# Tuning a nanobody against a cytochrome c5 family protein

The starting design is a 113-residue nanobody (VHH) that rests its CDR2, its CDR3 and part of its framework against a cytochrome c5 family protein from Burkholderiales. Nothing here is measured in a lab: every structure and outcome is a computed prediction.

Target sequence: MTKTQSRPSISPQSITAFSPFWCGVTLAALSALTACQQPAEPGPQDEARAEQLRPQSAALAEKYERSCMVCHSRIAANAPLTGFAPAWKARLEKGMETLVRNAQQGLGSMPPGGQCADCTTEELRALVVFMAHDH

Starting nanobody: EVQLVESGGGVVQPGGSLRLSCVASRIDFSKSILAWYRQTPGNQRDWLATITSGGTADYADSVKGRFTVSRDNAKNTVYLQMNSLRPEDTALYYCRDMINEYWGQGTLVTVSS

Here is the predicted structure of the unmutated complex.
Amino acid sequence: MTKTQSRPSISPQSITAFSPFWCGVTLAALSALTACQQPAEPGPQDEARAEQLRPQSAALAEKYERSCMVCHSRIAANAPLTGFAPAWKARLEKGMETLVRNAQQGLGSMPPGGQCADCTTEELRALVVFMAHDH
Amino acid sequence: EVQLVESGGGVVQPGGSLRLSCVASRIDFSKSILAWYRQTPGNQRDWLATITSGGTADYADSVKGRFTVSRDNAKNTVYLQMNSLRPEDTALYYCRDMINEYWGQGTLVTVSS
Repeated sequence: MTKTQSRPSISPQSITAFSPFWCGVTLAALSALTACQQPAEPGPQDEARAEQLRPQSAALAEKYERSCMVCHSRIAANAPLTGFAPAWKARLEKGMETLVRNAQQGLGSMPPGGQCADCTTEELRALVVFMAHDH
Repeated sequence: EVQLVESGGGVVQPGGSLRLSCVASRIDFSKSILAWYRQTPGNQRDWLATITSGGTADYADSVKGRFTVSRDNAKNTVYLQMNSLRPEDTALYYCRDMINEYWGQGTLVTVSS
């Protein structure tokens, strides 16, 4: 009496998982690369625009021109450009009063008061909003 | 033109609570930065609280822990919850659109025994 030993091969069915798993892993790796995208960088058009923008108030515009504008209208100054909202987005998430305190006390290469010694706290708040707004 | 309409002011006893509302129209509320100020007679408007479009809130030291600013973007509304009210909180309260530099008309809060 010969015993029939037709067993369904488990190995070929188990090995077919290799192809879908390897393809899935490869696609997942490509997706991970896109998650490392940096925020938009400013260009010459953004710098030209930053040079032209002014607060609506003439008194505030005068203070801005002789202080904040010195750094916040030039890419080379490594400060967030006025009117370039992508650079301000993460900063605004820290809170408006954090940005105002940083301007008052100085932060890194930004001097105390942002070089506006005669700006009030309220004027600094208005200037931060002006610079961060996508005009 | 931007419109800001404050409501919810009234008379309350010391230790009481009020919630102020400010409904904004004709702005992009999802990108707005909104603030609450108050003014007592003979004084400038004092900043109390700011809330960014992302919902990050900041407060003046005089109200921190007692006042809470919040926003409801679906209703174009910013709120000021005022708790543990004191007589020195008596003032005209203003909502401000910080971007467009617009003020509401103000709502009066009176805290008296």

Residues are numbered sequentially along each chain, without an antibody scheme. The nanobody's Tyr37 and Arg96 hold the target's Glu122 through a hydrogen bond and a salt bridge, while framework Trp47 lies against the target's Glu97 and Arg125. CDR2 sits around the target's Met96, and CDR3 covers its Arg125, Val129 and His133.

Each candidate carries one or two nanobody substitutions and is compared with the template, the best design so far.

## 1. I99R

Ile99 in CDR3 rests on the target's Val129 and His133. Is the predicted effect of I99R on affinity positive, negative or null?

Result: Negative. Arginine keeps His133 but loses Val129. A long, charged side chain probably fits this partly nonpolar spot less well than isoleucine.

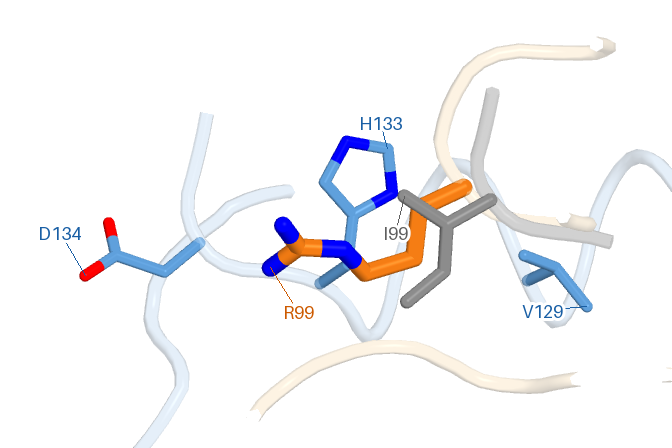
I99R near the target's Val129, His133 and Asp134, with the old side chain gray, the new one orange and target residues blue. Only one of the repeated predictions is pictured each time, with dashes for its possible hydrogen bonds; a bond that most other predictions lack is treated as absent in the text.

## 2. T52F

Thr52 in CDR2 only grazes the target's Leu92 and Met96. Which way does predicted binding move with T52F?

Result: Downward. Phenylalanine packs against both, but the nanobody's Asp58 stops packing against the target's Glu97. The ring may gain its contacts at a neighbor's expense.

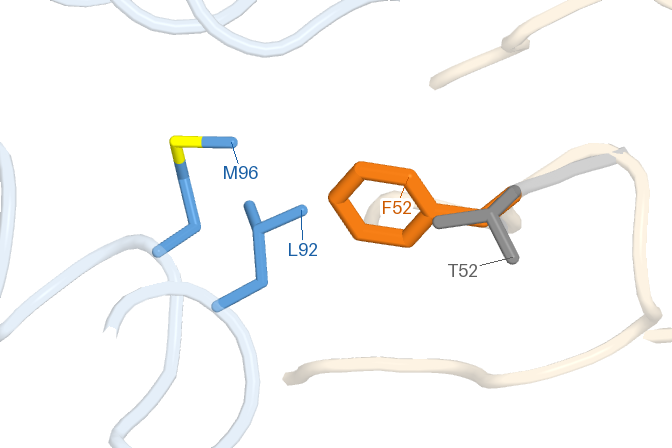
T52F with the target's Leu92 and Met96, the old binder overlaid on the new pose.

## 3. D58E

Asp58 in CDR2 lies against the target's Gly95 and Glu97 and hydrogen-bonds to the backbone of its Met96 and Glu97. Would D58E be expected to mature affinity?

Result: No, predicted affinity erodes. The pose shifts and glutamate finds no stable contact. The charge is unchanged, so the extra carbon is the likely problem.

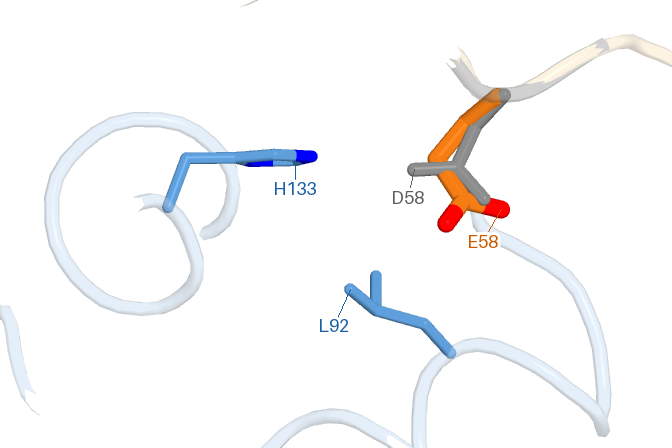
D58E with the target's Leu92 and His133, the old binder overlaid on the new pose.

## 4. M98L and I99E

In CDR3, Met98 covers the target's Arg125 and Val129, and Ile99 its Val129 and His133. Is the modelled effect of M98L with I99E positive, negative or null?

Result: Negative. Leu98 keeps only Val129, and Glu99 only His133. Thinner packing along this target helix could explain the loss, and either substitution may be responsible.

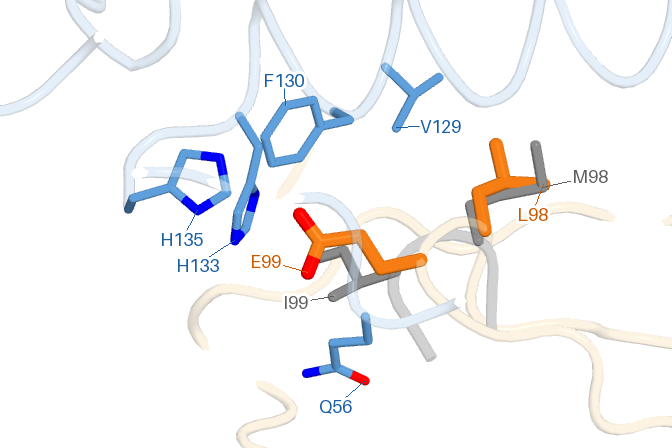
M98L and I99E with the target's Gln56, Val129, Phe130, His133 and His135.

## 5. K31P and T50L

Lys31 in CDR1 has no lasting target contact, while Thr50 in CDR2 touches the target's Met96. In which direction do K31P and T50L take predicted binding?

Result: Upward, and this becomes the template. The pose shifts, Pro31's backbone hydrogen-bonds to the target's His133, and Leu50 packs against Met96. The nanobody's Ile33 gains His133 and Trp47 gains Met96, although Asp58 lets go of the target's Glu97 and Asp61 comes close to that like charge.

Proline may steady CDR1, and leucine may suit a methionine better than polar threonine does. This candidate cannot separate the two.

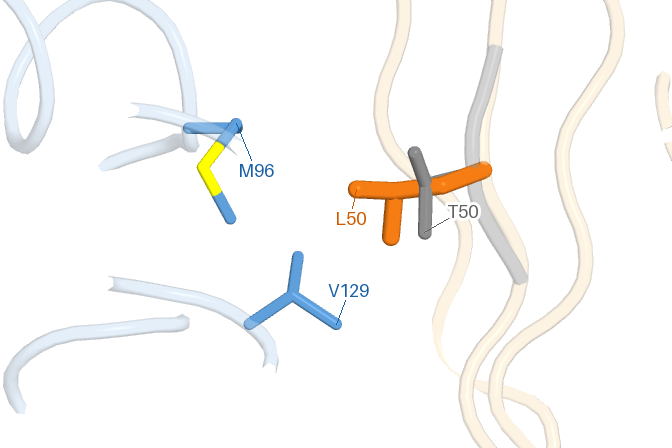
T50L with the target's Met96 and Val129, the old binder overlaid on the new pose.

## 6. D58N and E101H

Asp58 now touches the target's Gly95 and bonds to its Met96 backbone. Glu101 in CDR3 nestles against the target's Gln56 and Ser57, hydrogen-bonding to both backbones and the serine side chain. Are D58N and E101H predicted to mature affinity?

Result: No, they erode it. Asn58 bonds to the backbone of the target's Leu92 and Met96, but His101 merely touches Ser57. The lost bonds to that loop are a plausible cause, though removing Asp58's charge could also matter.

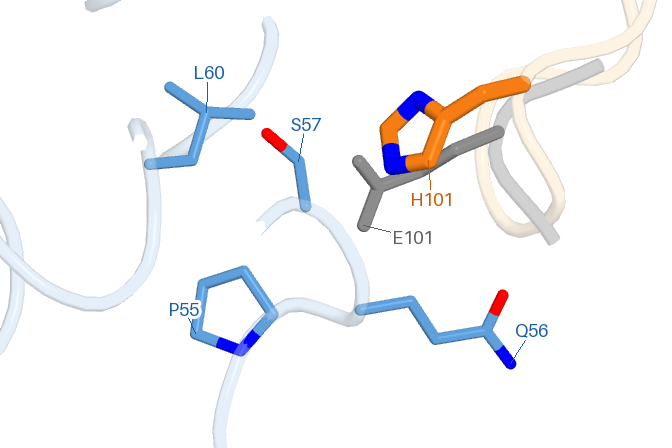
E101H with the target's Pro55, Gln56, Ser57 and Leu60.

## 7. D58I

The template's Asp58 sits where the target's Gly95 leads into a helix, bonding to the Met96 backbone. Is the computed effect of D58I positive, negative or null?

Result: Negative. Isoleucine, which cannot make that bond, settles against the target's Leu92. The nanobody's Trp47 loses Glu97, Leu50 loses Met96, and Glu101 loses a bond to Ser57, suggesting that aspartate helps seat the whole interface.

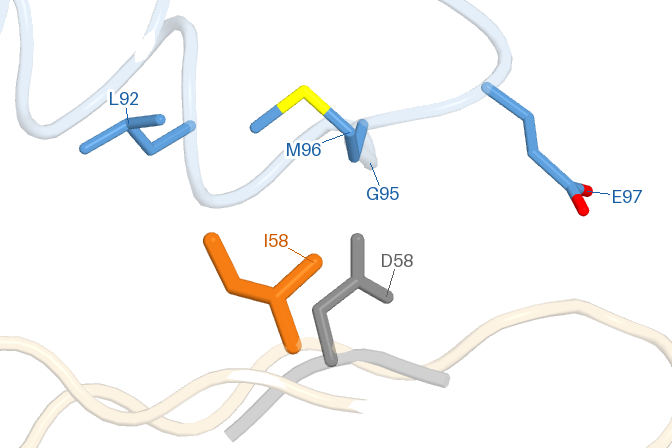
D58I with the target's Leu92, Gly95, Met96 and Glu97.

## 8. L50M

Leu50 in CDR2 leans on the target's Met96. Which way does L50M move predicted binding?

Result: Upward, and Met50 joins the template. Its partner is still Met96, so the contacts alone do not explain the gain. A flexible, unbranched side chain may simply fit more closely.

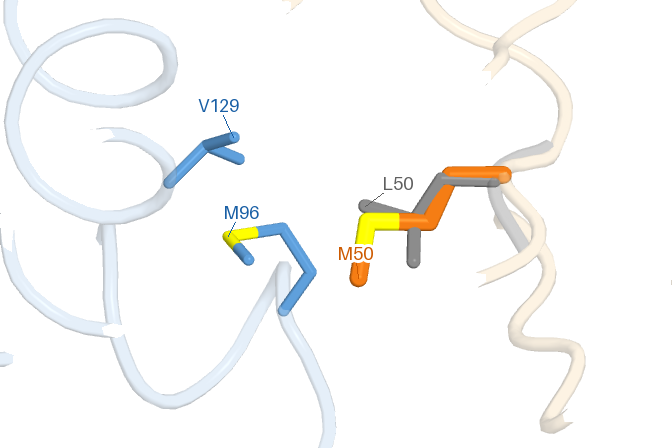
L50M with the target's Met96 and Val129.

## 9. G54K

Gly54 in CDR2 makes no consistent contact with the target. Would G54K be expected to mature affinity?

Result: No, predicted affinity stays about flat, and the template keeps glycine. Lysine finds no partner either and probably faces solvent.

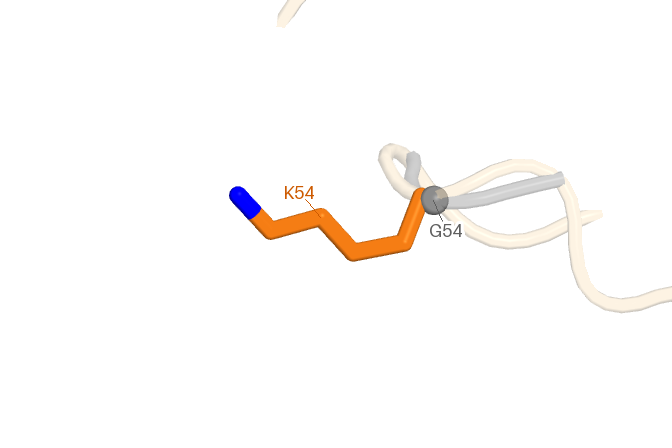
G54K, with no target residue close enough to draw.

## 10. P31S

Pro31 in CDR1 hydrogen-bonds through its backbone to the target's His133. Is the predicted effect of P31S positive, negative or null?

Result: Negative. Serine only brushes His133, and new packing by the nanobody's Met50 on Val129 and Asp58 on Met96 does not compensate. Proline's ring may hold the backbone in a shape that favors the bond.

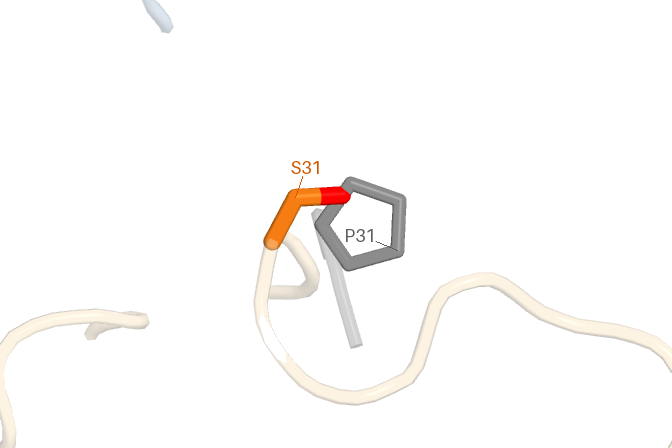
P31S, with no target residue close enough to draw.

## 11. I99V

Ile99 in CDR3 still spans the target's Val129 and His133. Which way does modelled binding go with I99V?

Result: Downward. Valine, one carbon smaller, reaches only His133. The nanobody also loses hydrogen bonds from Pro31 to His133 and from Glu101 to Ser57, so isoleucine's shape may help position both loops.

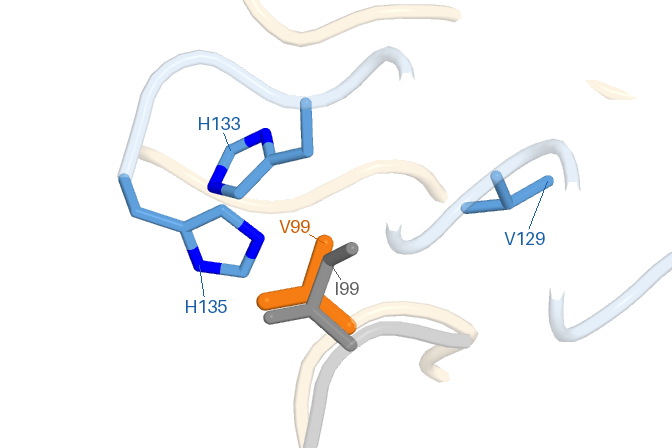
I99V with the target's Val129, His133 and His135.

## 12. D58R and Y59N

Asp58 meets the target's Gly95 and Met96 backbone, while its CDR2 neighbor Tyr59 has no stable contact. Are D58R and Y59N predicted to mature affinity?

Result: No, they erode it severely. No reliable pose emerges, so there are no contacts to read. A long, positive arginine seems a poor partner for backbone NH groups, but Y59N may contribute.

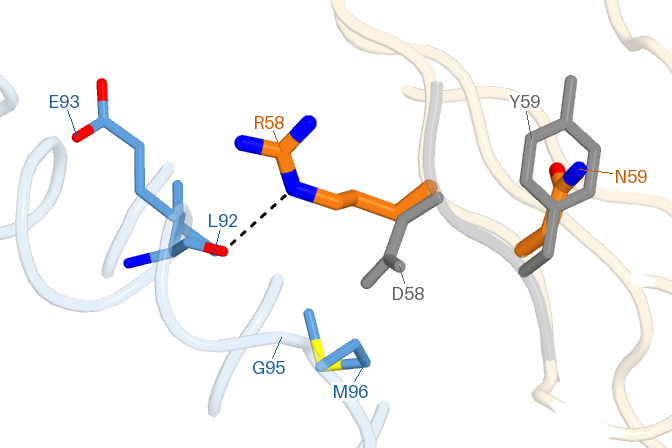
D58R and Y59N with the target's Leu92, Glu93, Gly95 and Met96.

## 13. I99E and E101L

Ile99 lies on the target's Val129 and His133, and Glu101 bonds to its Gln56 and Ser57. Is the computed effect of I99E with E101L positive, negative or null?

Result: Strongly negative. Glu99 hydrogen-bonds to the target's His135 and Leu101 touches its Leu60, but the original contacts are gone. Giving up two CDR3 anchors together probably accounts for the size of the drop.

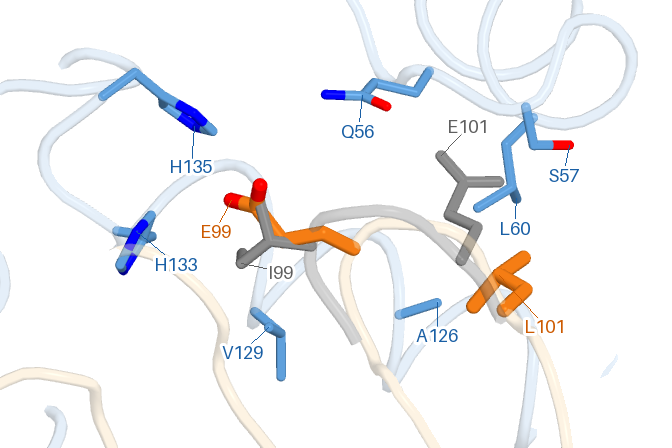
I99E and E101L with the target's Gln56, Ser57, Leu60, Ala126, Val129, His133 and His135.

## 14. S32G and D58E

Ser32 in CDR1 just skims the target's His133, and Asp58 holds its Gly95 and Met96 backbone. Where do S32G and D58E take predicted binding?

Result: Downward. Gly32 has no firm contact, while Glu58 bonds to the backbone of the target's Met96 and Glu97 but nears Glu97's negative charge. The nanobody's Met50 gains Arg125, yet Pro31 and Ile33 lose His133 and Trp47 loses Met96. A looser CDR1, an overlong acid or both could be responsible.

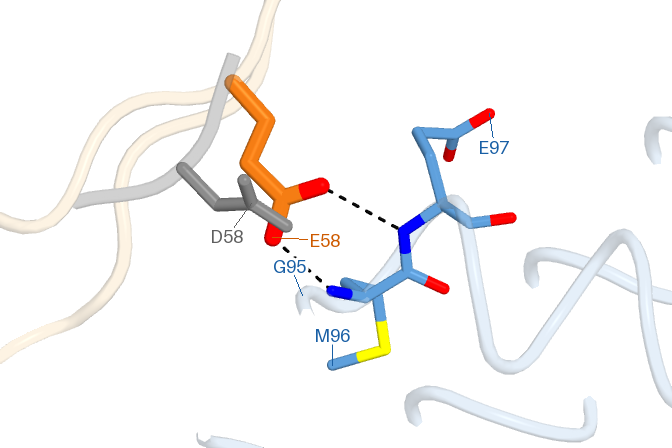
D58E with the target's Gly95, Met96 and Glu97.

## 15. R96K and E101V

In CDR3, Arg96 forms a salt bridge with the target's Glu122, and Glu101 grips its Gln56 and Ser57. Would R96K with E101V be expected to mature affinity?

Result: No, predicted affinity falls. Lys96 preserves the salt bridge, whereas Val101 loses touch with the target. That points toward position 101, without clearing the lysine.

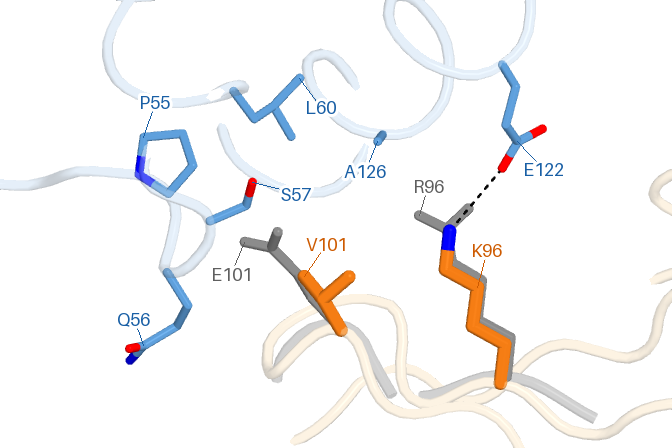
R96K and E101V with the target's Pro55, Gln56, Ser57, Leu60, Glu122 and Ala126.

## 16. Y59N and M98H

Tyr59 has no steady partner on the target, and Met98 lies across its Arg125 and Val129. Is the modelled effect of Y59N with M98H positive, negative or null?

Result: Negative. Asn59 also lacks a partner, and His98, like leucine earlier, keeps Val129 but misses Arg125. Methionine's reach may matter, though neither replacement appears alone.

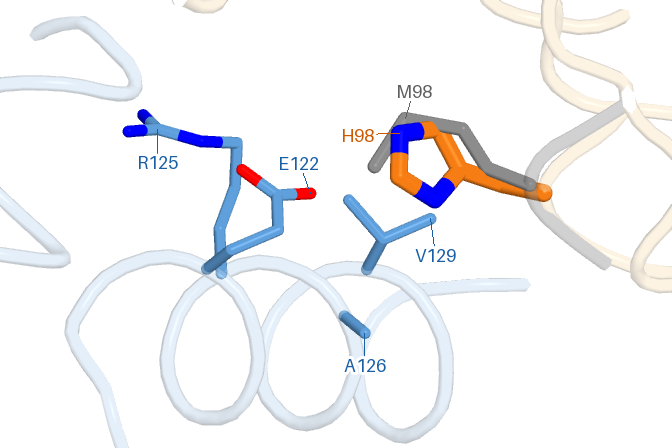
M98H with the target's Glu122, Arg125, Ala126 and Val129.

## 17. I33V

Ile33 in CDR1 presses against the target's Val129 and His133. In which direction does I33V move predicted binding?

Result: Upward, and Val33 enters the template. It touches the same two residues, so the contacts offer no clear explanation. The smaller side chain may ease crowding on a patch shared with CDR3.

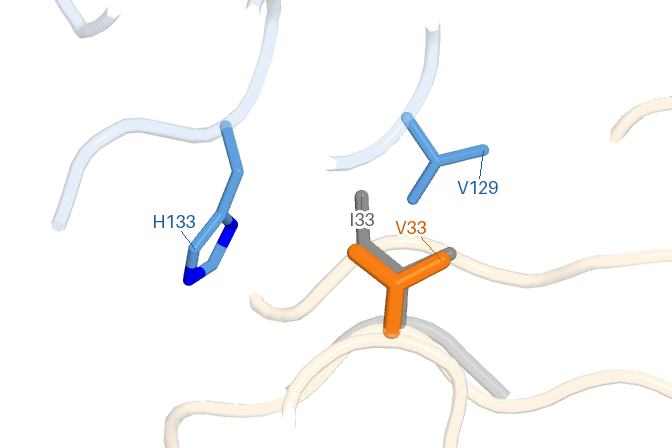
I33V with the target's Val129 and His133.

## 18. I99L

In this template, Ile99 packs against only the target's His133. Is I99L predicted to mature affinity?

Result: No, it erodes it, even though leucine reaches both Val129 and His133. The contacts do not account for this. Since every replacement here fares worse, isoleucine's particular size and branching probably matter.

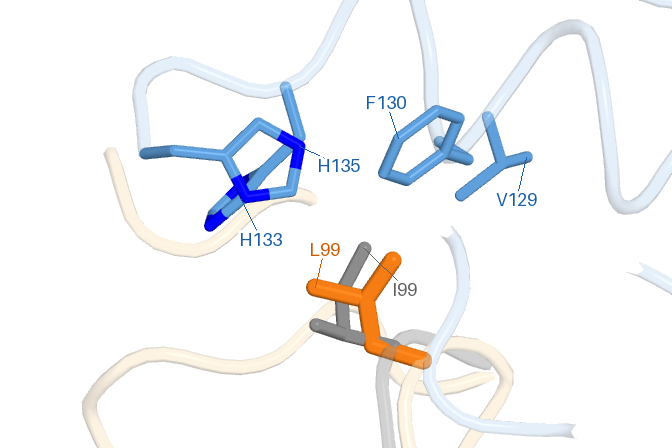
I99L with the target's Val129, Phe130, His133 and His135.

## The best design

Candidate 17 is the best overall, carrying K31P, I33V and T50M (by way of leucine). Its modelled interface is confident, and it is predicted to bind far better than the starting design.

Final nanobody: EVQLVESGGGVVQPGGSLRLSCVASRIDFSPSVLAWYRQTPGNQRDWLAMITSGGTADYADSVKGRFTVSRDNAKNTVYLQMNSLRPEDTALYYCRDMINEYWGQGTLVTVSS

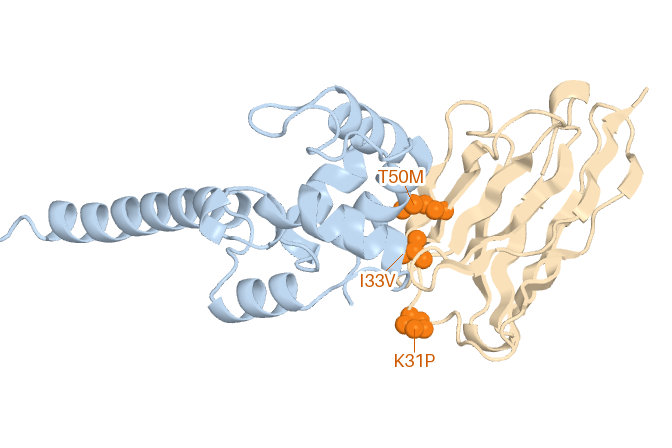
The final complex, with the target pale blue, the nanobody pale orange and side chains that differ from the start as orange spheres.

## What this target wants

Along the target's Arg125, Val129 and His133, the predictions favor closely fitted nonpolar side chains on the nanobody: valine at 33, isoleucine at 99 and, less certainly, methionine at 98. Proline at 31 adds a backbone hydrogen bond to His133. Against the target's Met96, they favor methionine at 50, with Trp47 alongside.

Polar anchors surround that packing. The nanobody's short Asp58 meets the target's Met96 backbone, Tyr37 and Arg96 hold Glu122, and Asn100 and Glu101 bond to the loop at Gln56 and Ser57. Every candidate replacing Glu101 fares worse, although each carries a second substitution.

The predictions argue against a longer or nonpolar residue at 58, an aromatic ring at 52, and even conservative swaps at 99. Extra contacts are no guarantee: this surface appears to reward side chains that fit without disturbing their neighbors.